Two helices on a surface of aromatic rings and positive charge

A binding site that mixes exposed aromatic rings with a dense scatter of arginine and lysine poses two problems at once. The rings are best covered by nonpolar or aromatic side chains, which shed water easily, while the positive groups call for acidic or polar partners. A small binder has to do both within a few helical turns. The target here is the C-terminal non-catalytic domain of a CocE/NonD family hydrolase from Alkalimarinus coralli, and the binder is a 66-residue minibinder. All structures described are computed models, and every judgement about binding is drawn from those models, not from an experiment.

The target sequence is: MQHEPPVQMEVKSNGHVETFDDYPVPGTQMVQYHLHPRGFGLAGELEDAPFQSRWSRSDYINSYLDTLADSGIPVISQLVEQFDIPTTAYIPAISRLNGVWYETNRLDRTMKIRGNANLTLQFEPLNSQVQVVAYLYDMKPSGMGTLITHAPFTLPVTQSGKAITLDFDLLATAYDVPQGHKLVLAIDTQDSSYGKLPDSKFKLKIKYHSGQQSVLKLPVL

The starting binder sequence is: SDEAEFRRFARDFREFMERTEAEIAALRAEGSPAAKVEIIILLLEMAMDSEIFEDNSQEYNELEAQ

Here is the predicted structure of the unmutated complex.
């Protein structure tokens, strides 16, 4: 019979405590999304189907706003200074500044996340000492997002000019993403070097190719 | 096909640029301090997406040259 203590998780979206016999939580299935490149002025996509193009696509996290922040324009400086992991955010505004985000279609049923999401990311760092940051959000139709989970630390990247495959878990969570909302993956950077920015106008390049997929996996009940 | 996909990519870029230029023109007519900040952000997005378009176009051209 049971020989280990039960697993307890607070469901962040509703505050209820759920108890499970084991971890990974029994009955979960790993739902897999492939990252697809963003459209111009649009989010990238999280899709069941792999990205199929034979020619490489890329998206960039740029350094332009950091350069303008050095100009001393106060409203620009305020936009740049948000480096804490936000618990709520207007997702389109954050992604326009220094990141790339990816969205599902509107969910046709509630998604119950119970455990560790995993991200495999294909990218090329373009600046020295750039730290990669990853977040998962629950986004309302209005664009307002609530933080579901994030990577346990910033991921230091010190080799520019080389393609990197990074595979890591996000912090374990219990969260219900309601029907009609979107799941959002946000990838951003944090500059670990002060004052001498940037040696390239782009901080990193996210890469998309049919032979080398970036994948988000979610334990869904 | 790769060519059809690239033609859609190029069309999407032209449509983005036209739409964004129209939005900038409307913001210039508004003239508020918030509108001026938004213009700067849109100009940065246009610059970034132009670089994306050029880089990805070169990747396509190199594939076609094989």

On the target, the rings that matter most are F40 and W55, with Y60 and Y64 further along. Around them lie R38, R54, R57, R96, K201 and K205. The starting binder presents two helices. Helix 1 sets F6 and F9 on W55, and F9, F13 and F16 on F40, while its D2 forms a salt bridge with R54. Helix 2 places D49 against R38, E38 and E45 against R96, F53 on F40, N56 beside R57 and S58, and Y60 and L63 on W55. This design is the first baseline, and each round is compared with the best design so far.

The first round combines three substitutions, F6→N and R19→A on helix 1 and F53→R on helix 2. Predicted affinity is much lower, and the baseline stays. In the baseline, F6 lies against the target's W55 and F53 against its F40, while R19 only grazes F40. The model of the variant is too uncertain for its new contacts to be read. A likely reason is that polar or charged groups replace two aromatic side chains that had covered target rings, though the round cannot say which substitution does the damage.

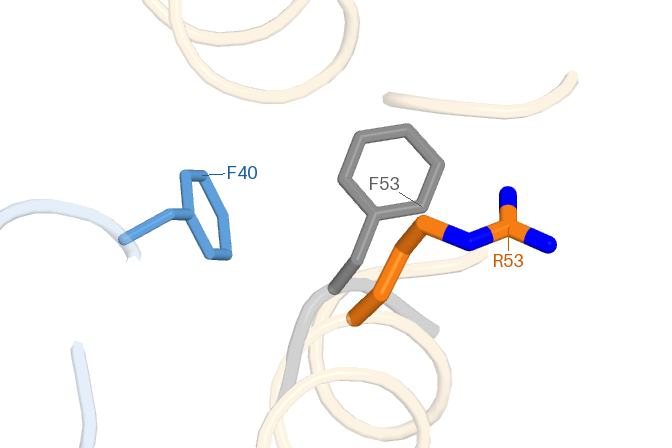
Close-up of F53→R beside the target's F40, with the variant laid onto the earlier design's pose; the old side chain is gray, the new one orange and the target's residue blue. In every panel, a dashed line is a polar contact in that particular model; the text goes by what most predictions agree on, which may be fewer bonds.

The next round takes the same baseline and makes F6→L, F13→L and D49→A. The variant comes out behind in the prediction, so the baseline is kept. F6 and F13 cover the target's W55 and F40 respectively. D49, on helix 2, does several jobs: it forms a salt bridge with R38, touches F40, and its side chain hydrogen-bonds to the backbone of G41. Again the variant's pose is not reliable enough to show what replaces these contacts. Alanine has no charge to offer R38, which may contribute, but the three changes cannot be separated.

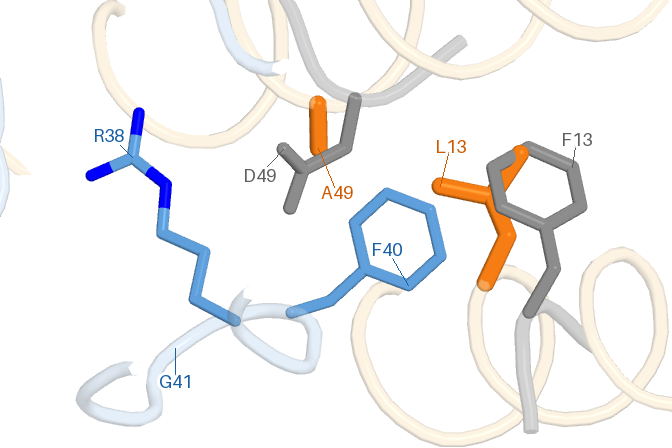
Close-up of D49→A and F13→L, with the target's R38, F40 and G41.

R19→F, Y60→A and L63→I are then tried together. Predicted affinity is lower than the baseline's, and nothing is carried forward. Position 19 finds no lasting partner on the target even as phenylalanine. At the end of helix 2, A60 still touches W55, as Y60 did, and I63 keeps W55 but gives up R54. Elsewhere N56 gains a contact with W55 while E5 loses one. The smaller side chain at position 60 probably covers less of the tryptophan, although the shares of the three substitutions remain unknown.

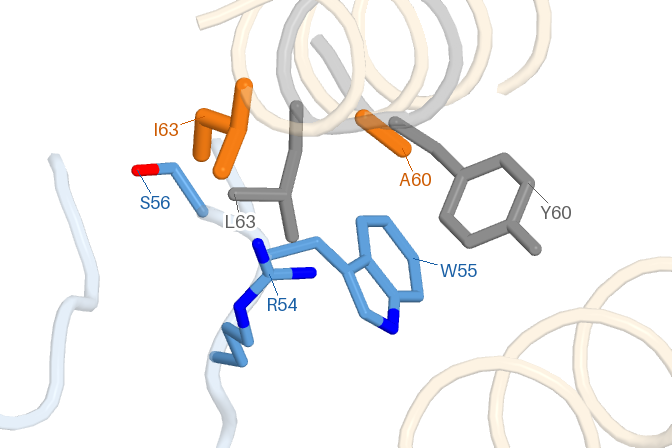
Close-up of L63→I and Y60→A, with the target's R54, W55 and S56.

A single substitution follows, I41→V in helix 2. Predicted affinity is essentially unchanged, and the baseline remains. I41 sits at the margin of the interface, just grazing the target's L79 and R96, whereas V41 rests more firmly against R96. Both are nonpolar side chains of similar size, so a small effect is unsurprising.

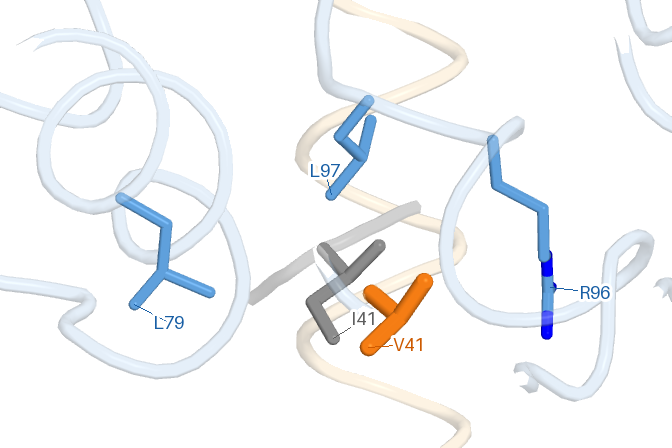
Close-up of I41→V, with the target's L79, R96 and L97.

L63→N, near the end of helix 2, is the only change in the next round. It comes out level with the baseline, which is therefore retained. L63 lies on the target's R54 and W55, while N63 makes only slight contact with W55. The model also loses the salt bridge between the binder's D55 and the target's K205, and the packing of N56 on R57. On contacts alone a drop might be expected; they do not explain why none appears.

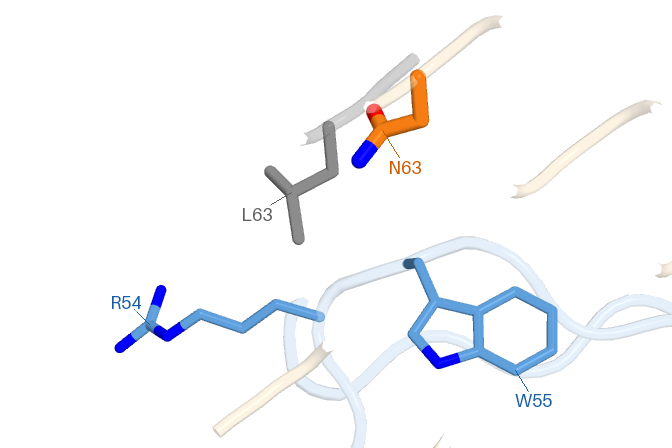
Close-up of L63→N, with the target's R54 and W55.

The same position is changed again, this time by L63→F. The variant comes out ahead in the prediction and becomes the new baseline. F63 touches the same two target residues as L63 did, R54 and W55, and M48 gains a contact with Y64. Since this is the only substitution, the gain can be assigned to it. The plausible reason is that an aromatic ring offers a broader surface to the tryptophan than leucine does.

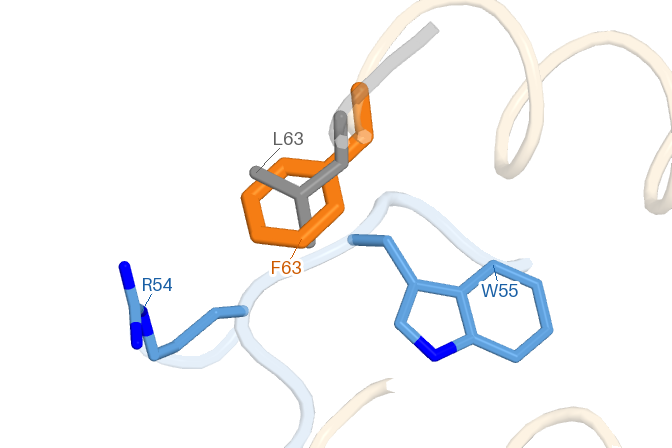
Close-up of L63→F, with the target's R54 and W55.

With F63 in place, E45→D shortens an acidic side chain in the middle of helix 2. Predicted affinity holds steady, and the baseline does not change. E45 forms a salt bridge with the target's R96; D45 loses it and only skims R38 and G41. Aspartate keeps the charge but is one carbon shorter, which may be why it no longer pairs with R96. Losing this one salt bridge carries no visible penalty in the prediction.

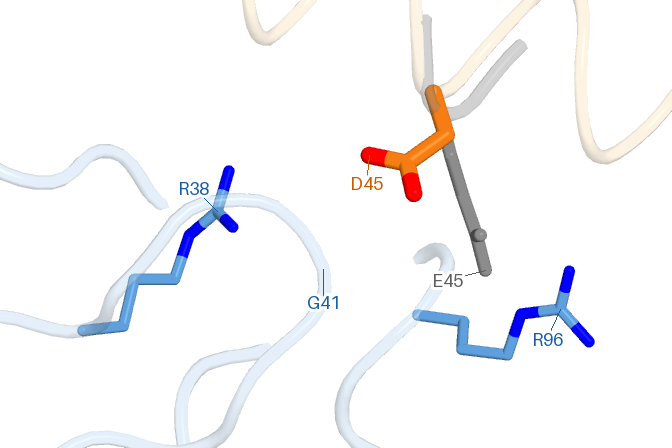
Close-up of E45→D, with the target's R38, G41 and R96.

N56→D introduces a negative charge on helix 2, facing the strand that holds R57 and S58. Predicted affinity is higher, and D56 joins the baseline. N56 already packs on R57 and hydrogen-bonds through its side chain to the backbone of S58. D56 keeps both contacts and adds a salt bridge with R57 and a further hydrogen bond to S58. Some lighter contacts disappear elsewhere: D2 on R54, E5 on S53 and V37 on V75. The added charge opposite an arginine is the likeliest source of the gain.

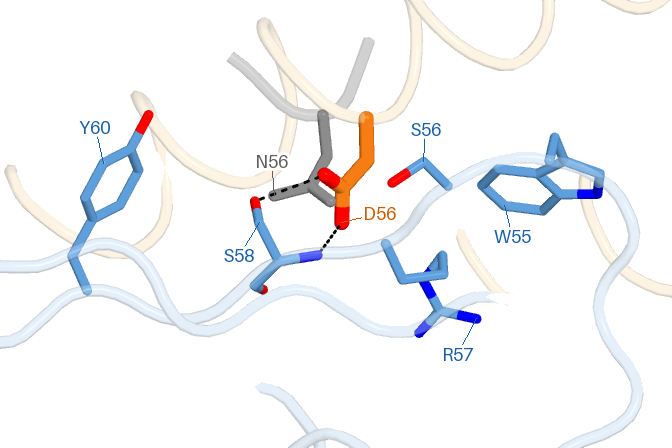
Close-up of N56→D, with the target's W55, S56, R57, S58 and Y60.

F16→Y adds a hydroxyl group to a ring on helix 1. The prediction shows no real difference, so F16 stays in the baseline. Both side chains pack on the target's F40 and G41. The extra hydroxyl finds no recorded partner, which fits the flat result.

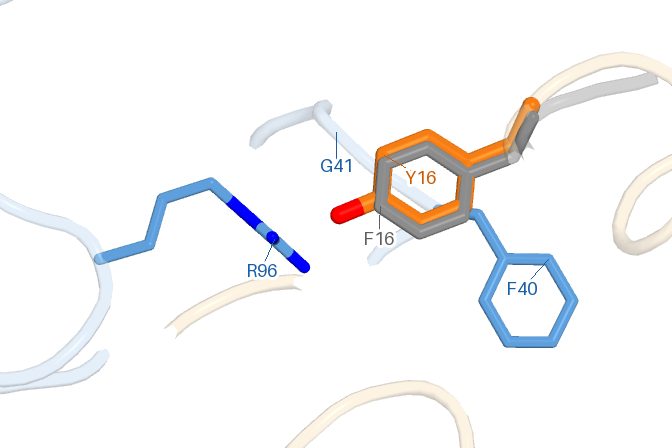
Close-up of F16→Y, with the target's F40, G41 and R96.

Three substitutions come next: F6→Y on helix 1, with M48→L and D56→N on helix 2. Together they fall behind the baseline in the prediction and are set aside. Y6 still covers the target's W55. L48 leaves N62 for F202. N56 returns to its earlier state, packing on R57 and bonding to the backbone of S58, but without the salt bridge or the second hydrogen bond. Removing the charge opposite R57 is a reasonable suspect, given the effect of adding it, but this combination does not prove it.

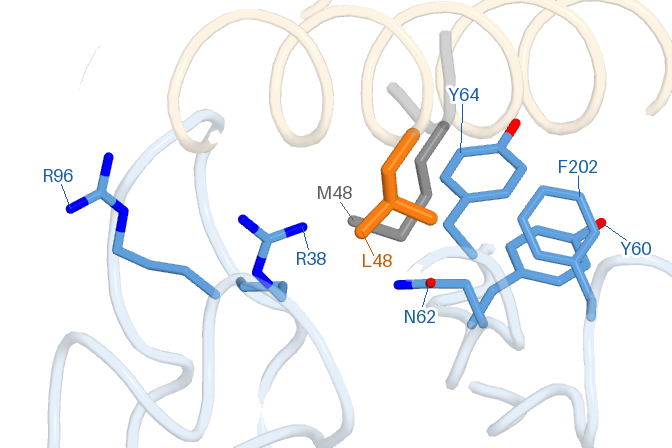
Close-up of M48→L, with the target's R38, Y60, N62, Y64, R96 and F202.

Another group of three consists of F9→Y on helix 1 and D55→K and E59→Q on helix 2. Predicted affinity is lower, and the baseline stands. Y9 keeps its contacts with the target's F40 and R57 but loses W55. K55 packs on Y60, where D55 had made a hydrogen bond, and Q59 rests on S56 just as E59 did. A new positive charge in a region already rich in lysine and arginine is one probable cost, though the result belongs to the whole set.

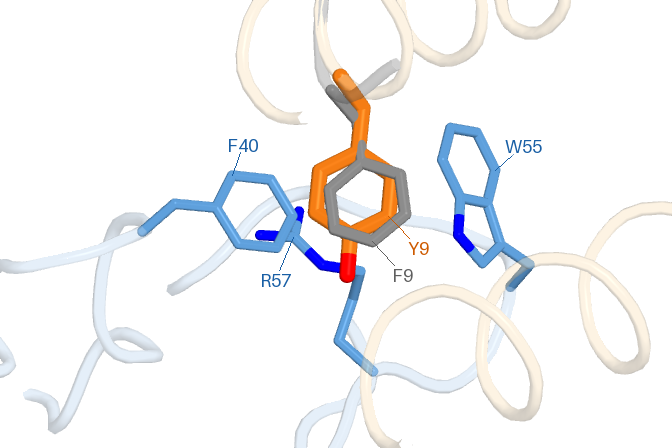
Close-up of F9→Y, with the target's F40, W55 and R57.

L44→P places a proline within helix 2, a residue that usually disturbs a helix. Even so, the variant matches the baseline in the prediction, and L44 is kept. L44 packs on the target's Y64, whereas P44 packs on L97, and the neighboring E45 loses its salt bridge with R96. The contacts give no clear reason why so unusual a change costs nothing, and the result deserves caution.

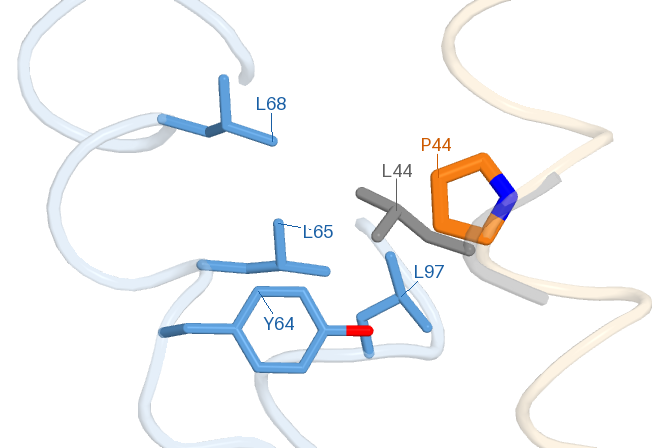
Close-up of L44→P, with the target's Y64, L65, L68 and L97.

F6→Y is now made by itself. Predicted affinity is about equal to the baseline's, and F6 remains. Tyrosine packs on the target's W55 as phenylalanine does, and V37 regains its contact with V75. The aromatic ring, common to both side chains, seems to be enough for this place. The result also makes F6→Y an unlikely sole cause of the earlier loss in which it took part.

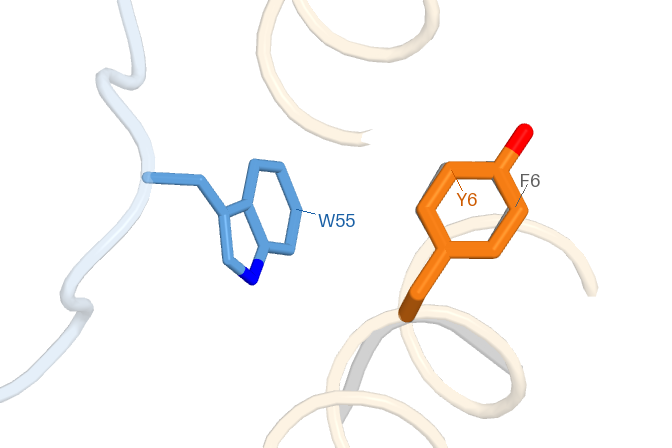
Close-up of F6→Y, with the target's W55.

F9→E swaps a ring at the center of helix 1's contact surface for a negative charge. The variant does worse than the baseline in the prediction and is not adopted. F9 spans the target's F40, W55 and R57. E9 keeps a contact with F40 and forms a salt bridge with R57, but loses W55. There are gains elsewhere too: D2 on W55, I52 on D59, and a salt bridge between D55 and K205. These evidently do not compensate, perhaps because a charged group is a poor replacement for an aromatic ring between two others.

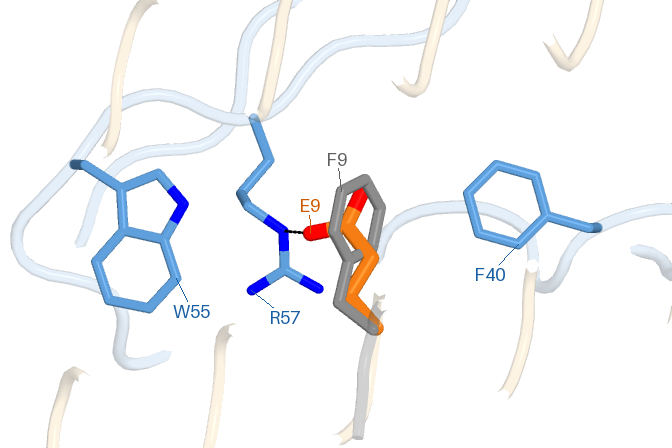
Close-up of F9→E, with the target's F40, W55 and R57.

D2→E on helix 1 is combined with I52→V and D55→S on helix 2. Predicted affinity is higher, and all three enter the baseline. E2 keeps the salt bridge with the target's R54 and also packs on W55. V52 stays on Y60, as I52 did. S55 hydrogen-bonds to both Y60 and K205 and packs on Y60, where D55 had only the bond to Y60, and E51 gains a contact with Y60. Glutamate's extra length may help it reach W55 while still pairing with R54, but no single substitution can claim the improvement.

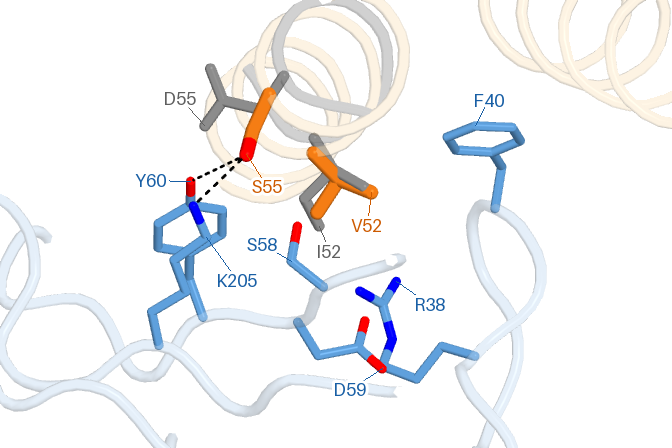
Close-up of I52→V and D55→S, with the target's R38, F40, S58, D59, Y60 and K205.

The best design is the product of this last round. It differs from the starting binder by D2→E, I52→V, D55→S, N56→D and L63→F, and its predicted affinity is far higher than the starting binder's. Its modelled interface is confident, but whether it binds in reality is unknown.

The best binder sequence is: SEEAEFRRFARDFREFMERTEAEIAALRAEGSPAAKVEIIILLLEMAMDSEVFESDSQEYNEFEAQ

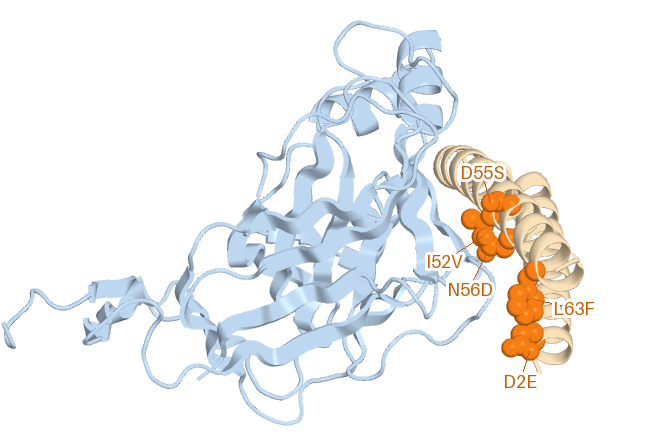
The whole final complex, with the target in pale blue, the binder in pale orange, and the side chains that differ from the start shown as orange spheres.

What the predictions favor for this target is, first, a binder that covers W55 and F40 with rings. Position 63 gives the clearest lesson: phenylalanine improves on leucine, while asparagine merely equals leucine. Position 9 should stay aromatic, since glutamate is worse even with a salt bridge to R57; tyrosine there appears only in a losing group, so its own effect is open. At positions 6 and 16, phenylalanine and tyrosine perform alike. F13, F53 and Y60 also cover these rings, and replacing them with leucine, arginine and alanine respectively occurs only in losing combinations, which is a reason for care but not proof.

Second, the positive rim favors well-placed acids. Aspartate at position 56, facing R57 and S58, is the best-supported case. An acid at position 2 pairs with R54, and the longer glutamate belongs to a winning set. D49, which meets R38 and G41, is best retained, though its loss was never tested alone. Not every salt bridge counts equally, however, as position 45 can lose its link to R96 without a predicted cost. At position 55, near Y60 and K205, small polar serine is part of a gain and lysine part of a loss, so adding positive charge there looks unwise.

Finally, some positions are forgiving. Valine at 41 and even proline at 44 leave the prediction unchanged, so these places offer little to gain from the changes tried. The main things to avoid are giving up aromatic cover over W55 and F40 in exchange for charge, and placing more positive charge against a surface that already has plenty.